The target is a TIGR02646 family protein from Eubacteriales.

Target sequence: MIYIEKSEEPEFLSEFKRKNPDKTYDSEEFAHYRGILTDVLIKEQKGICAYCCGRIKKENVHNEHIEPRNPGKYVSKRSLDYSNLVASCNTIRTCGRKKENKYDSDKFVSPLEQECEKKFIYYGNGTIVGDEYTINLLNLNDYELREARRAVYQQLQHLDKETIKLVYMNEQDEEYQPYYNVIKWYVNG

Starting binder: SLFMKRLDRLARYVAPDLSDATIDAFLDRLERFVNRMGPDAADPIEDYLRELQGEVGFTDEQFDHFLRAWRHISSNYAKDPDFRRKYSQ

Folding the sequences together gives this model.
């Protein structure tokens, strides 16, 4: 999990909310904007999933609400809050699809919190340990995710840390390498 | 492309003694080769890089460093199904 620093809210979203103060994410009037929002979120996150840091593209991604639209006994008022929106991969067993409406704001480690990166440790075998509530809720130790992170670790072992920083950790790059969380941990952890 | 930007930074890092013009010419030739050959060009690219070493003026140490990093960068390139659309132009 990598901290996502939110950009300013896109003008289309601000305008929609101003013109439609009673509408929500699920309103038919917003349907045409959902894809535009997705493109913005993918770019903001430099092409990686908010939770697992796997590659995301238009065909395998959805707009994810950190506070779910229906978190239990009530309907969330934050369905169009840009500060509550990220892009998550469509993997059924992990991430936003696994989380769905399951959410405890006191226990969940959000990628929108600057300190989120300190809550996880990445082992060379691809295992994540740390905040067990969030790891289990998102199923971040799924076999496929562990194998993908393990493969990244193995590749990094052939390079010195300065070369890794130079190649993969340039702040001006438009995209992160998939599993950038592992790369960043390897260099800094 | 992101691939070529990474190679640009790598080349300048491993051979800081070479002029910008020399590095730019090297990267232009490499980009044209990669674009022509596509993701199946891994082995021919290494042979091409060895030919370019003498023309560019890499020392054996600088070239070995570049080649090690190249192999890992190109391996990730080959595994990304969108690589040609996204990084090669």
């Amino acid at each position: 999990m990598i901290y996502i620093e939110k950009s300013e809210e896109p003008e289309f979203l601000s305008e929609f909310k101003r013109k439609n103060p009673d509408k929500t994410y699920d309103s038919e009037e917003f349907a045409h904007y959902r894809g535009i929002l997705t493109d913005v979120l993918i770019k903001e996150q430099k092409g990686i999933c908010a939770y697992c840091c796997g590659r995301i593209k238009k065909e395998n991604v959805h707009n994810e609400h950190i506070e779910p639209r229906n978190p239990g006994k009530y309907v969330s008022k934050r369905s169009l809050d840009y500060s509550n929106l990220v892009a998550s991969c469509n993997t059924i067993r992990t991430c936003g699809r696994k989380k769905e409406n399951k959410y405890d704001s006191d226990k969940f480690v959000s990628p929108l919190e600057q300190e989120c990166e300190k809550k996880f440790i990445y082992y060379g075998n691809g295992t994540i340990v740390g905040d067990e509530y969030t790891i289990n809720l998102l199923n971040l130790n799924d076999y496929e995710l562990r194998e993908a992170r393990r493969a990244v670790y193995q590749q990094l072992q052939h390079l010195d840390k300065e070369t890794i920083k130079l190649v993969y950790m340039n702040e001006q790059d438009e995209e992160y390498q998939p599993y950038y969380n592992v790369i960043k941990w390897y260099v800094n952890g | 492309s992101l691939f070529m930007k990474r190679l640009d930074r790598l080349a300048r890092y491993v051979a800081p003694d070479l002029s910008d013009a020399t590095i730019d010419a090297f990267l232009d030739r490499l980009e044209r080769f990669v674009n022509r050959m596509g993701p199946d060009a891994a082995d021919p690219i290494e042979d091409y890089l060895r030919e370019l070493q003498g023309e560019v003026g890499f020392t054996d140490e600088q070239f070995d460093h570049f080649l090690r990093a190249w192999r890992h960068i190109s391996s990730n390139y080959a595994k990304d199904p969108d690589f040609r659309r996204k990084y090669s132009q």

All structures and binding effects described here are computed, not measured.

## Candidate 1

The binder mutations L2D, R9I and P81L are evaluated together, and the predicted effect is strongly unfavorable. In the starting design, our first incumbent, Arg9 on helix 1 hydrogen-bonds to the backbone of target Leu166 and Val167 and forms a salt bridge with target Asp173. Isoleucine's side chain can do neither. The candidate has no reliable bound structure, and the mutations' separate effects are unknown.

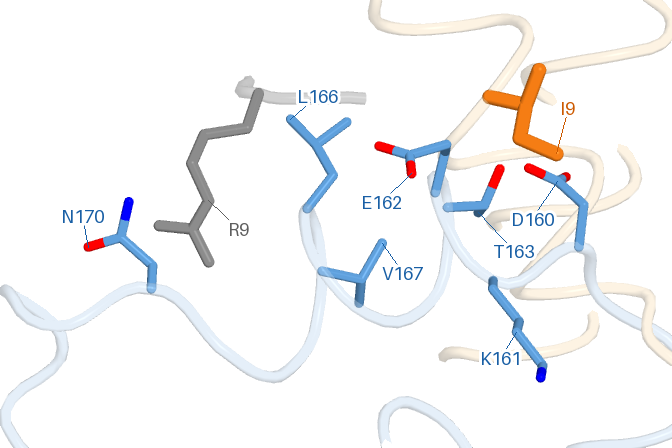
R9I overlaid on the earlier pose near target Leu166, Val167 and Asn170, with the old side chain gray, the new one orange and target residues blue. The close-ups each come from a single predicted structure, whose polar contacts are dashed; the text goes by what most predictions agree on, which may be fewer bonds.

## Candidate 2

The L2E, R6K, I73H variant is predicted to engage the target far less strongly than the incumbent. Binder Leu2 lies against target Asp173 and Glu175, where glutamate may be repelled. Binder Arg6 hydrogen-bonds to the target's Val167 backbone and to Gln177, an arrangement lysine may struggle to match. The variant finds no clear placement, so these remain inferences.

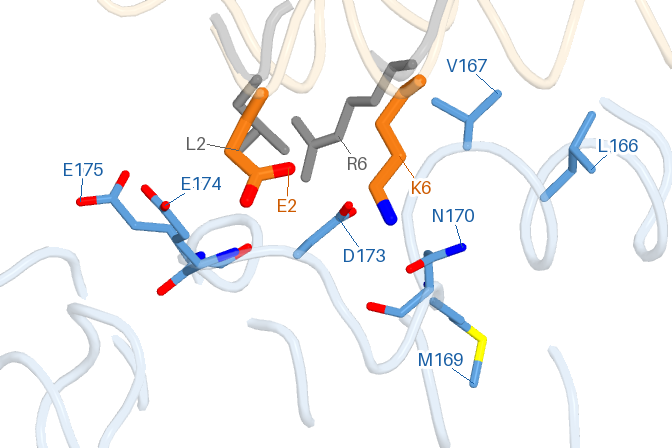
R6K and L2E overlaid on the earlier pose near target Val167, Asp173 and Glu175.

## Candidate 3

The R9V, L10I, H72Q mutant is expected to bind much less avidly than the incumbent. Valine lacks the reach and charge of binder Arg9. Binder Leu10 only grazes target Thr163 and Leu166, while His72, on binder helix 4, rests against target His158 and Leu159. No dependable complex emerges to show which change matters.

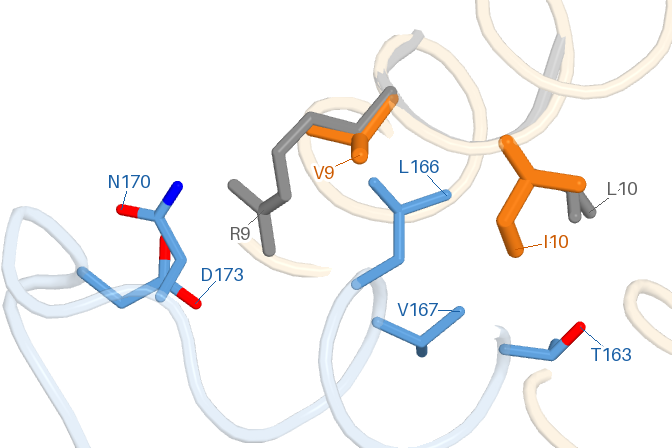
R9V and L10I overlaid on the earlier pose near target Thr163, Leu166 and Asp173.

## Candidate 4

With R9F, N76H and D82E, predicted binding moves sharply downward, and the binding mode becomes uncertain. Phenylalanine offers bulk but none of binder Arg9's polar chemistry. Histidine may not reproduce the hydrogen bonds from binder Asn76 to target Gln155 and Tyr168. D82E lengthens an acid that pairs with target Lys57 but also sits near the like-charged target Glu59.

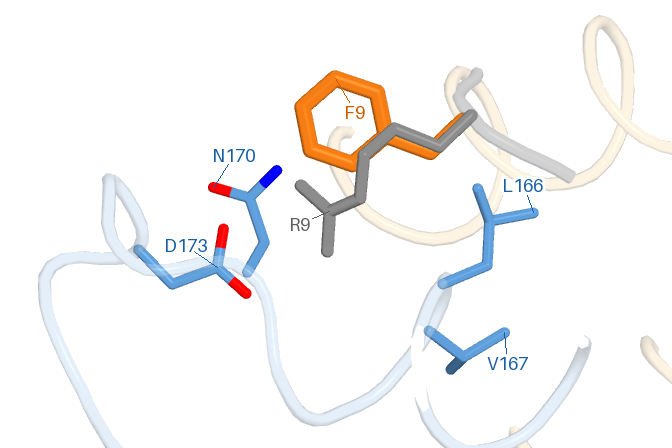
R9F overlaid on the earlier pose near target Leu166, Val167, Asn170 and Asp173.

## Candidate 5

R9E, Y13L and K86P together are predicted to impair binding severely, leaving no credible complex. R9E reverses the charge facing target Asp173, plausibly turning attraction into repulsion. Y13L removes a ring that lies against target Leu166. Binder Lys86 has no lasting target contact, but proline could disturb helix 4.

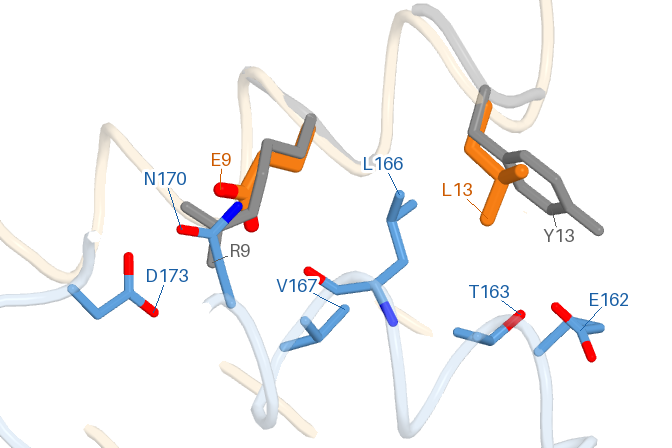
R9E and Y13L overlaid on the earlier pose near target Glu162, Leu166 and Asp173.

## Candidate 6

I73K is evaluated alone, and the computed verdict is strongly unfavorable. Binder Ile73, on helix 4, makes a hydrophobic contact with target Val167, and with lysine there the binder has no well-defined placement. A single mutation lets us assign the effect: this position probably needs a nonpolar side chain, since burying a charge against valine is costly.

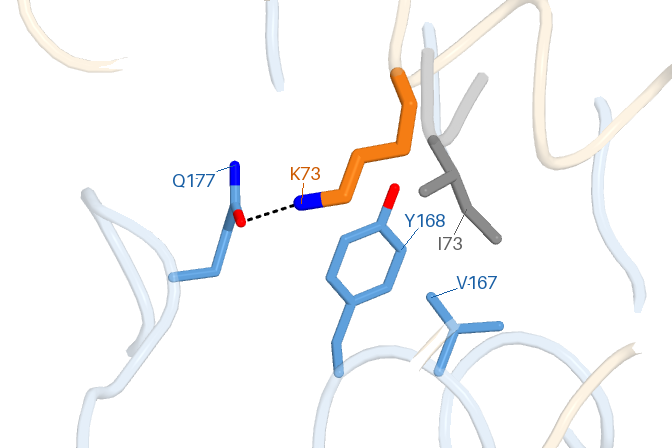
I73K with target Val167, Tyr168 and Gln177.

## Candidate 7

The A69S variant is predicted to engage the target more strongly than the incumbent, and replaces it. Alanine and serine at this helix 4 position both merely brush target Leu159 and Thr163, so local contacts do not explain the gain.

The differences appear elsewhere. Binder Tyr13 gains a hydrogen bond to target Asp160 and contact with Glu162. Binder His72 gains a hydrogen bond to target Gln155, while binder His65 loses its bond to target Thr163. The small substitution may let the interface settle differently.

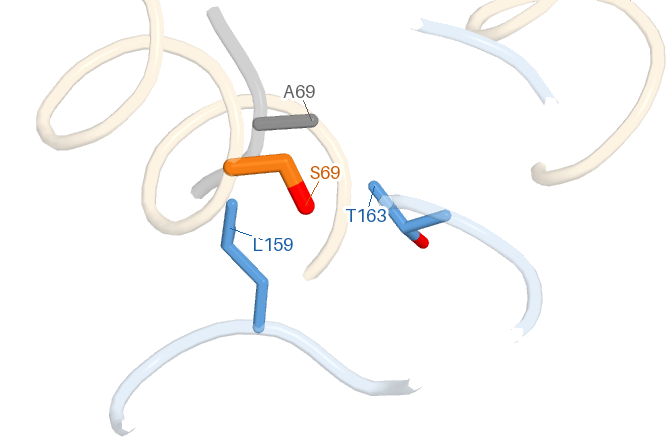
A69S with target Leu159 and Thr163.

## Candidate 8

The L2F, S75G, Y77T mutant is expected to bind far less avidly than the incumbent, and has no trustworthy bound structure. Phenylalanine adds bulk beside target Asp173 and Glu175. Glycine removes the side chain that meets target Gln155, and binder Tyr77 has only marginal contact with target Gln177. Glycine and threonine are both poor helix formers, so helix 4 itself may suffer.

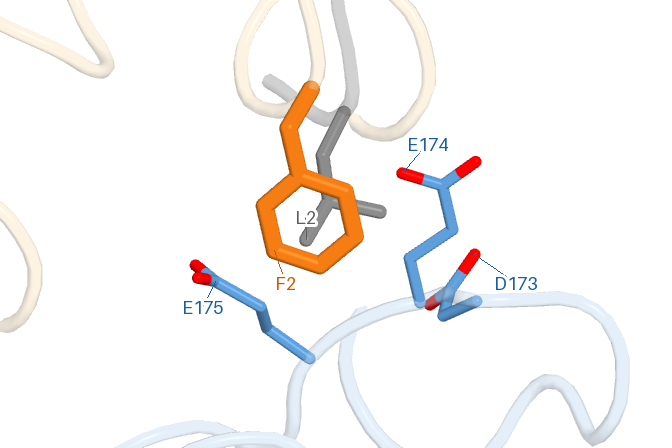
L2F with target Asp173, Glu174 and Glu175.

## Candidate 9

With K79F, D80E and R85N, predicted binding is essentially unchanged, and the incumbent stays. Binder Phe79 keeps the lysine's contact with target Ala151 and adds Ala148. Binder Asp80 pairs with target Arg55 in the incumbent, and Glu80 preserves that salt bridge while reaching target Pro178. Binder Asn85 loses a faint contact with target Lys57, and binder Tyr13 loses its bond to target Asp160. Extra contacts need not add up to a better design.

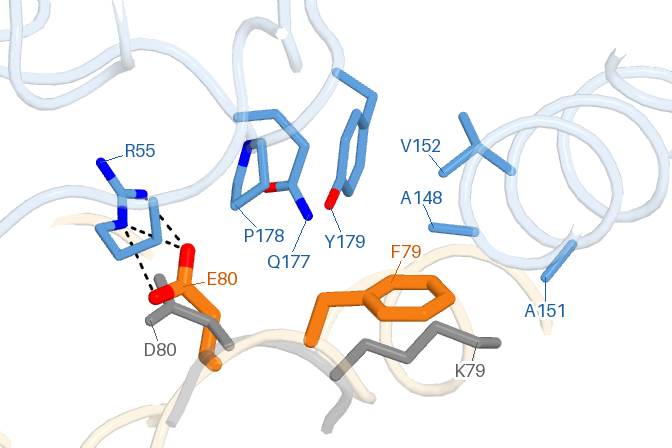
D80E and K79F with target Arg55, Ala148, Ala151 and Pro178.

## Candidate 10

R9Q, I73Y and Y77W together are predicted to weaken binding greatly. Glutamine can donate hydrogen bonds but cannot replace binder Arg9's salt bridge to target Asp173. Tyrosine may be too large for Ile73's place against target Val167, and tryptophan adds bulk near target Gln177. No convincing complex is available to check these ideas.

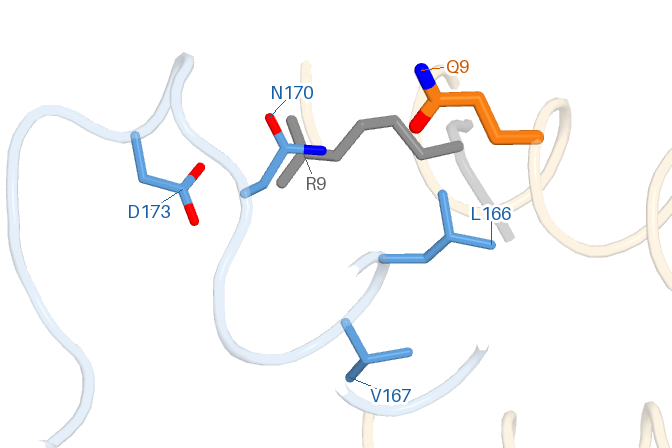
R9Q with target Leu166, Val167, Asn170 and Asp173.

## Candidate 11

R6L, P81N and R85K are evaluated together, and the prediction is unfavorable. Binder Leu6 retains arginine's packing against target Val167 and Tyr168. It loses the hydrogen bonds to the Val167 backbone and Gln177, along with the incumbent's salt bridge from this position to target Asp173. This suggests that packing alone is insufficient here.

Other changes may contribute. Binder positions 81 and 85 lose touch with target Arg55 and Lys57, respectively, and binder Arg84 comes close to the like-charged Arg55.

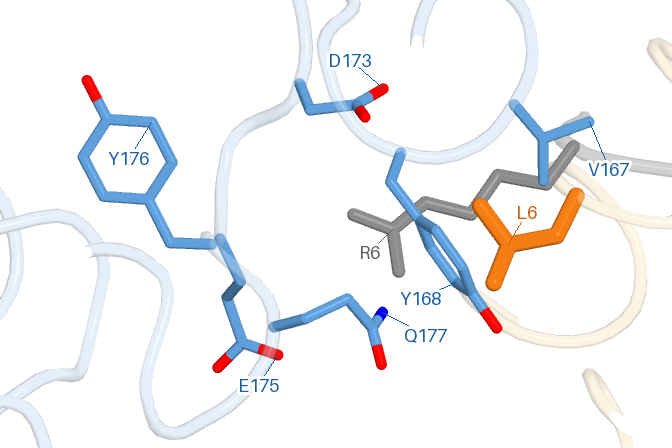
R6L with target Val167, Tyr168, Asp173 and Gln177.

## Candidate 12

The R9H, D82W, R85E variant is predicted to engage the target much less strongly than the incumbent, with no settled binding mode. Histidine is shorter than arginine and mostly neutral, making it a poor partner for target Asp173. D82W also removes the salt bridge to target Lys57, and R85E reverses a charge near that lysine. Either lost ion pair could matter.

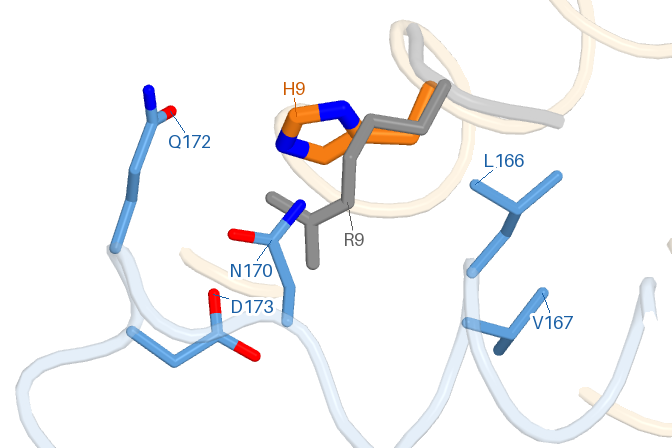
R9H with target Leu166, Val167, Asn170 and Asp173.

## Candidate 13

The S69A, H72S, S75Y mutant is expected to bind more avidly than the incumbent, and takes its place. Binder Ser72 gives up histidine's contacts with target Gln155 and His158 but hydrogen-bonds to target Tyr168 through both side chain and backbone. A smaller residue may let helix 4 approach that tyrosine. Binder Tyr75 offers target Gln155 a broader surface than serine does.

With Ala69 restored, binder His65 regains its bond to target Thr163, while binder Tyr13 loses target Asp160 and Glu162. Serine at 69 is thus dispensable in this combination, though no single mutation can claim the gain.

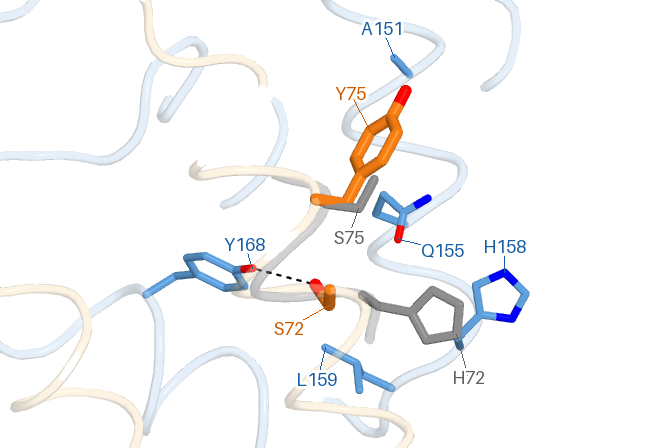
H72S and S75Y with target Gln155, His158, Leu159 and Tyr168.

## Candidate 14

With R6K, Y13W and D80A, predicted binding falls steeply, and the binder shifts on the target. Binder Lys6 still reaches target Val167 and Gln177, but loses the Val167 backbone hydrogen bond and the contact with target Tyr168. Positive charge alone seems not to replace arginine's broad guanidinium group. Binder Trp13 keeps the contact with target Leu166, while binder Ala80 forfeits the salt bridge to target Arg55, another possible cause.

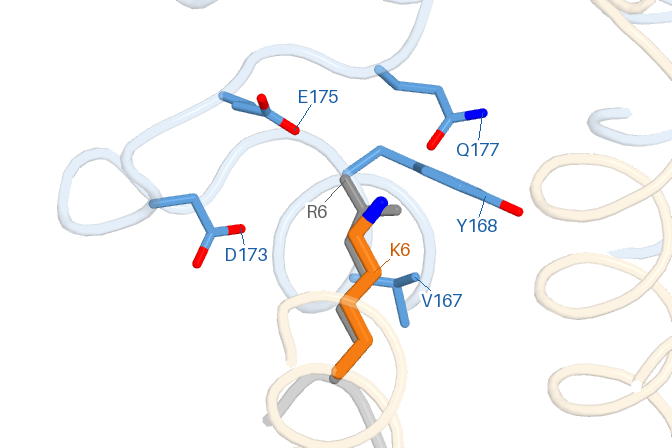
R6K with target Val167, Tyr168 and Gln177.

## Candidate 15

D64E, S74F and P81Y together are predicted to improve binding greatly, and all are carried forward. None of these helix 4 positions has a steady target contact before or after, so the effect appears indirect. Binder Ser72 gains a hydrogen bond to target Gln155 while losing contact with Leu159, and binder Asn76 gains bonds to target Gln155 and Gln177. Glutamate favors helices more than aspartate does, and removing proline frees a backbone amide, so a better-formed helix 4 is one possible explanation.

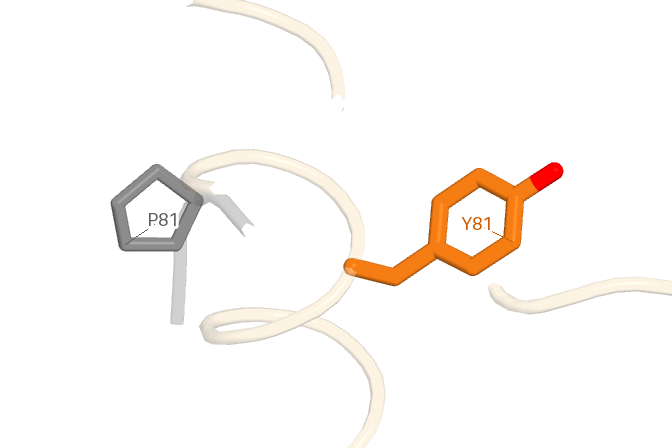
P81Y with the old binder overlaid on the new pose and no target residue near enough to draw.

## What the target wants

Candidate 15 is the best design, with a confidently modelled interface and much better predicted binding than the start. It carries D64E, H72S, S74F, S75Y and P81Y.

Final binder: SLFMKRLDRLARYVAPDLSDATIDAFLDRLERFVNRMGPDAADPIEDYLRELQGEVGFTDEQFEHFLRAWRSIFYNYAKDYDFRRKYSQ

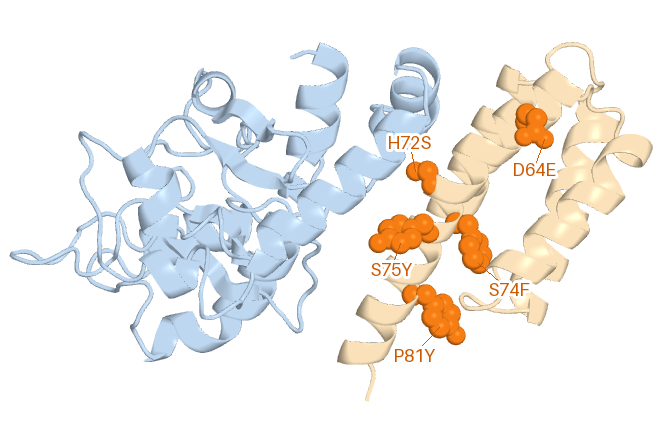
The final complex, with the target pale blue, the binder pale orange and side chains differing from the start as orange spheres.

On binder helix 1, the predictions favor arginine at 6 and 9. Both hydrogen-bond to the target backbone around Leu166 and Val167, and Arg9 pairs with target Asp173. Every candidate replacing either fares worse, although each also carries other mutations. The same caveat applies to keeping binder Leu2 beside target Asp173 and binder Tyr13 against target Leu166.

On helix 4, they favor a compact hydrophobic residue, Ile73, against target Val167. Small polar Ser72 and Asn76 supply hydrogen bonds to target Gln155 and Tyr168, with binder Tyr75 lying against Gln155 and binder His65 bonding to target Thr163. Position 80 appears to suit an acid that can pair with target Arg55, and binder Phe83 and Tyr87 cover the target loop from Arg55 to Asn60.

The predictions argue against lysine at binder position 73 and, less conclusively, against rings there, acids at 2 or 9, and glycine or proline within helix 4. They also favor exploring positions that do not touch the target, where the largest gain arises.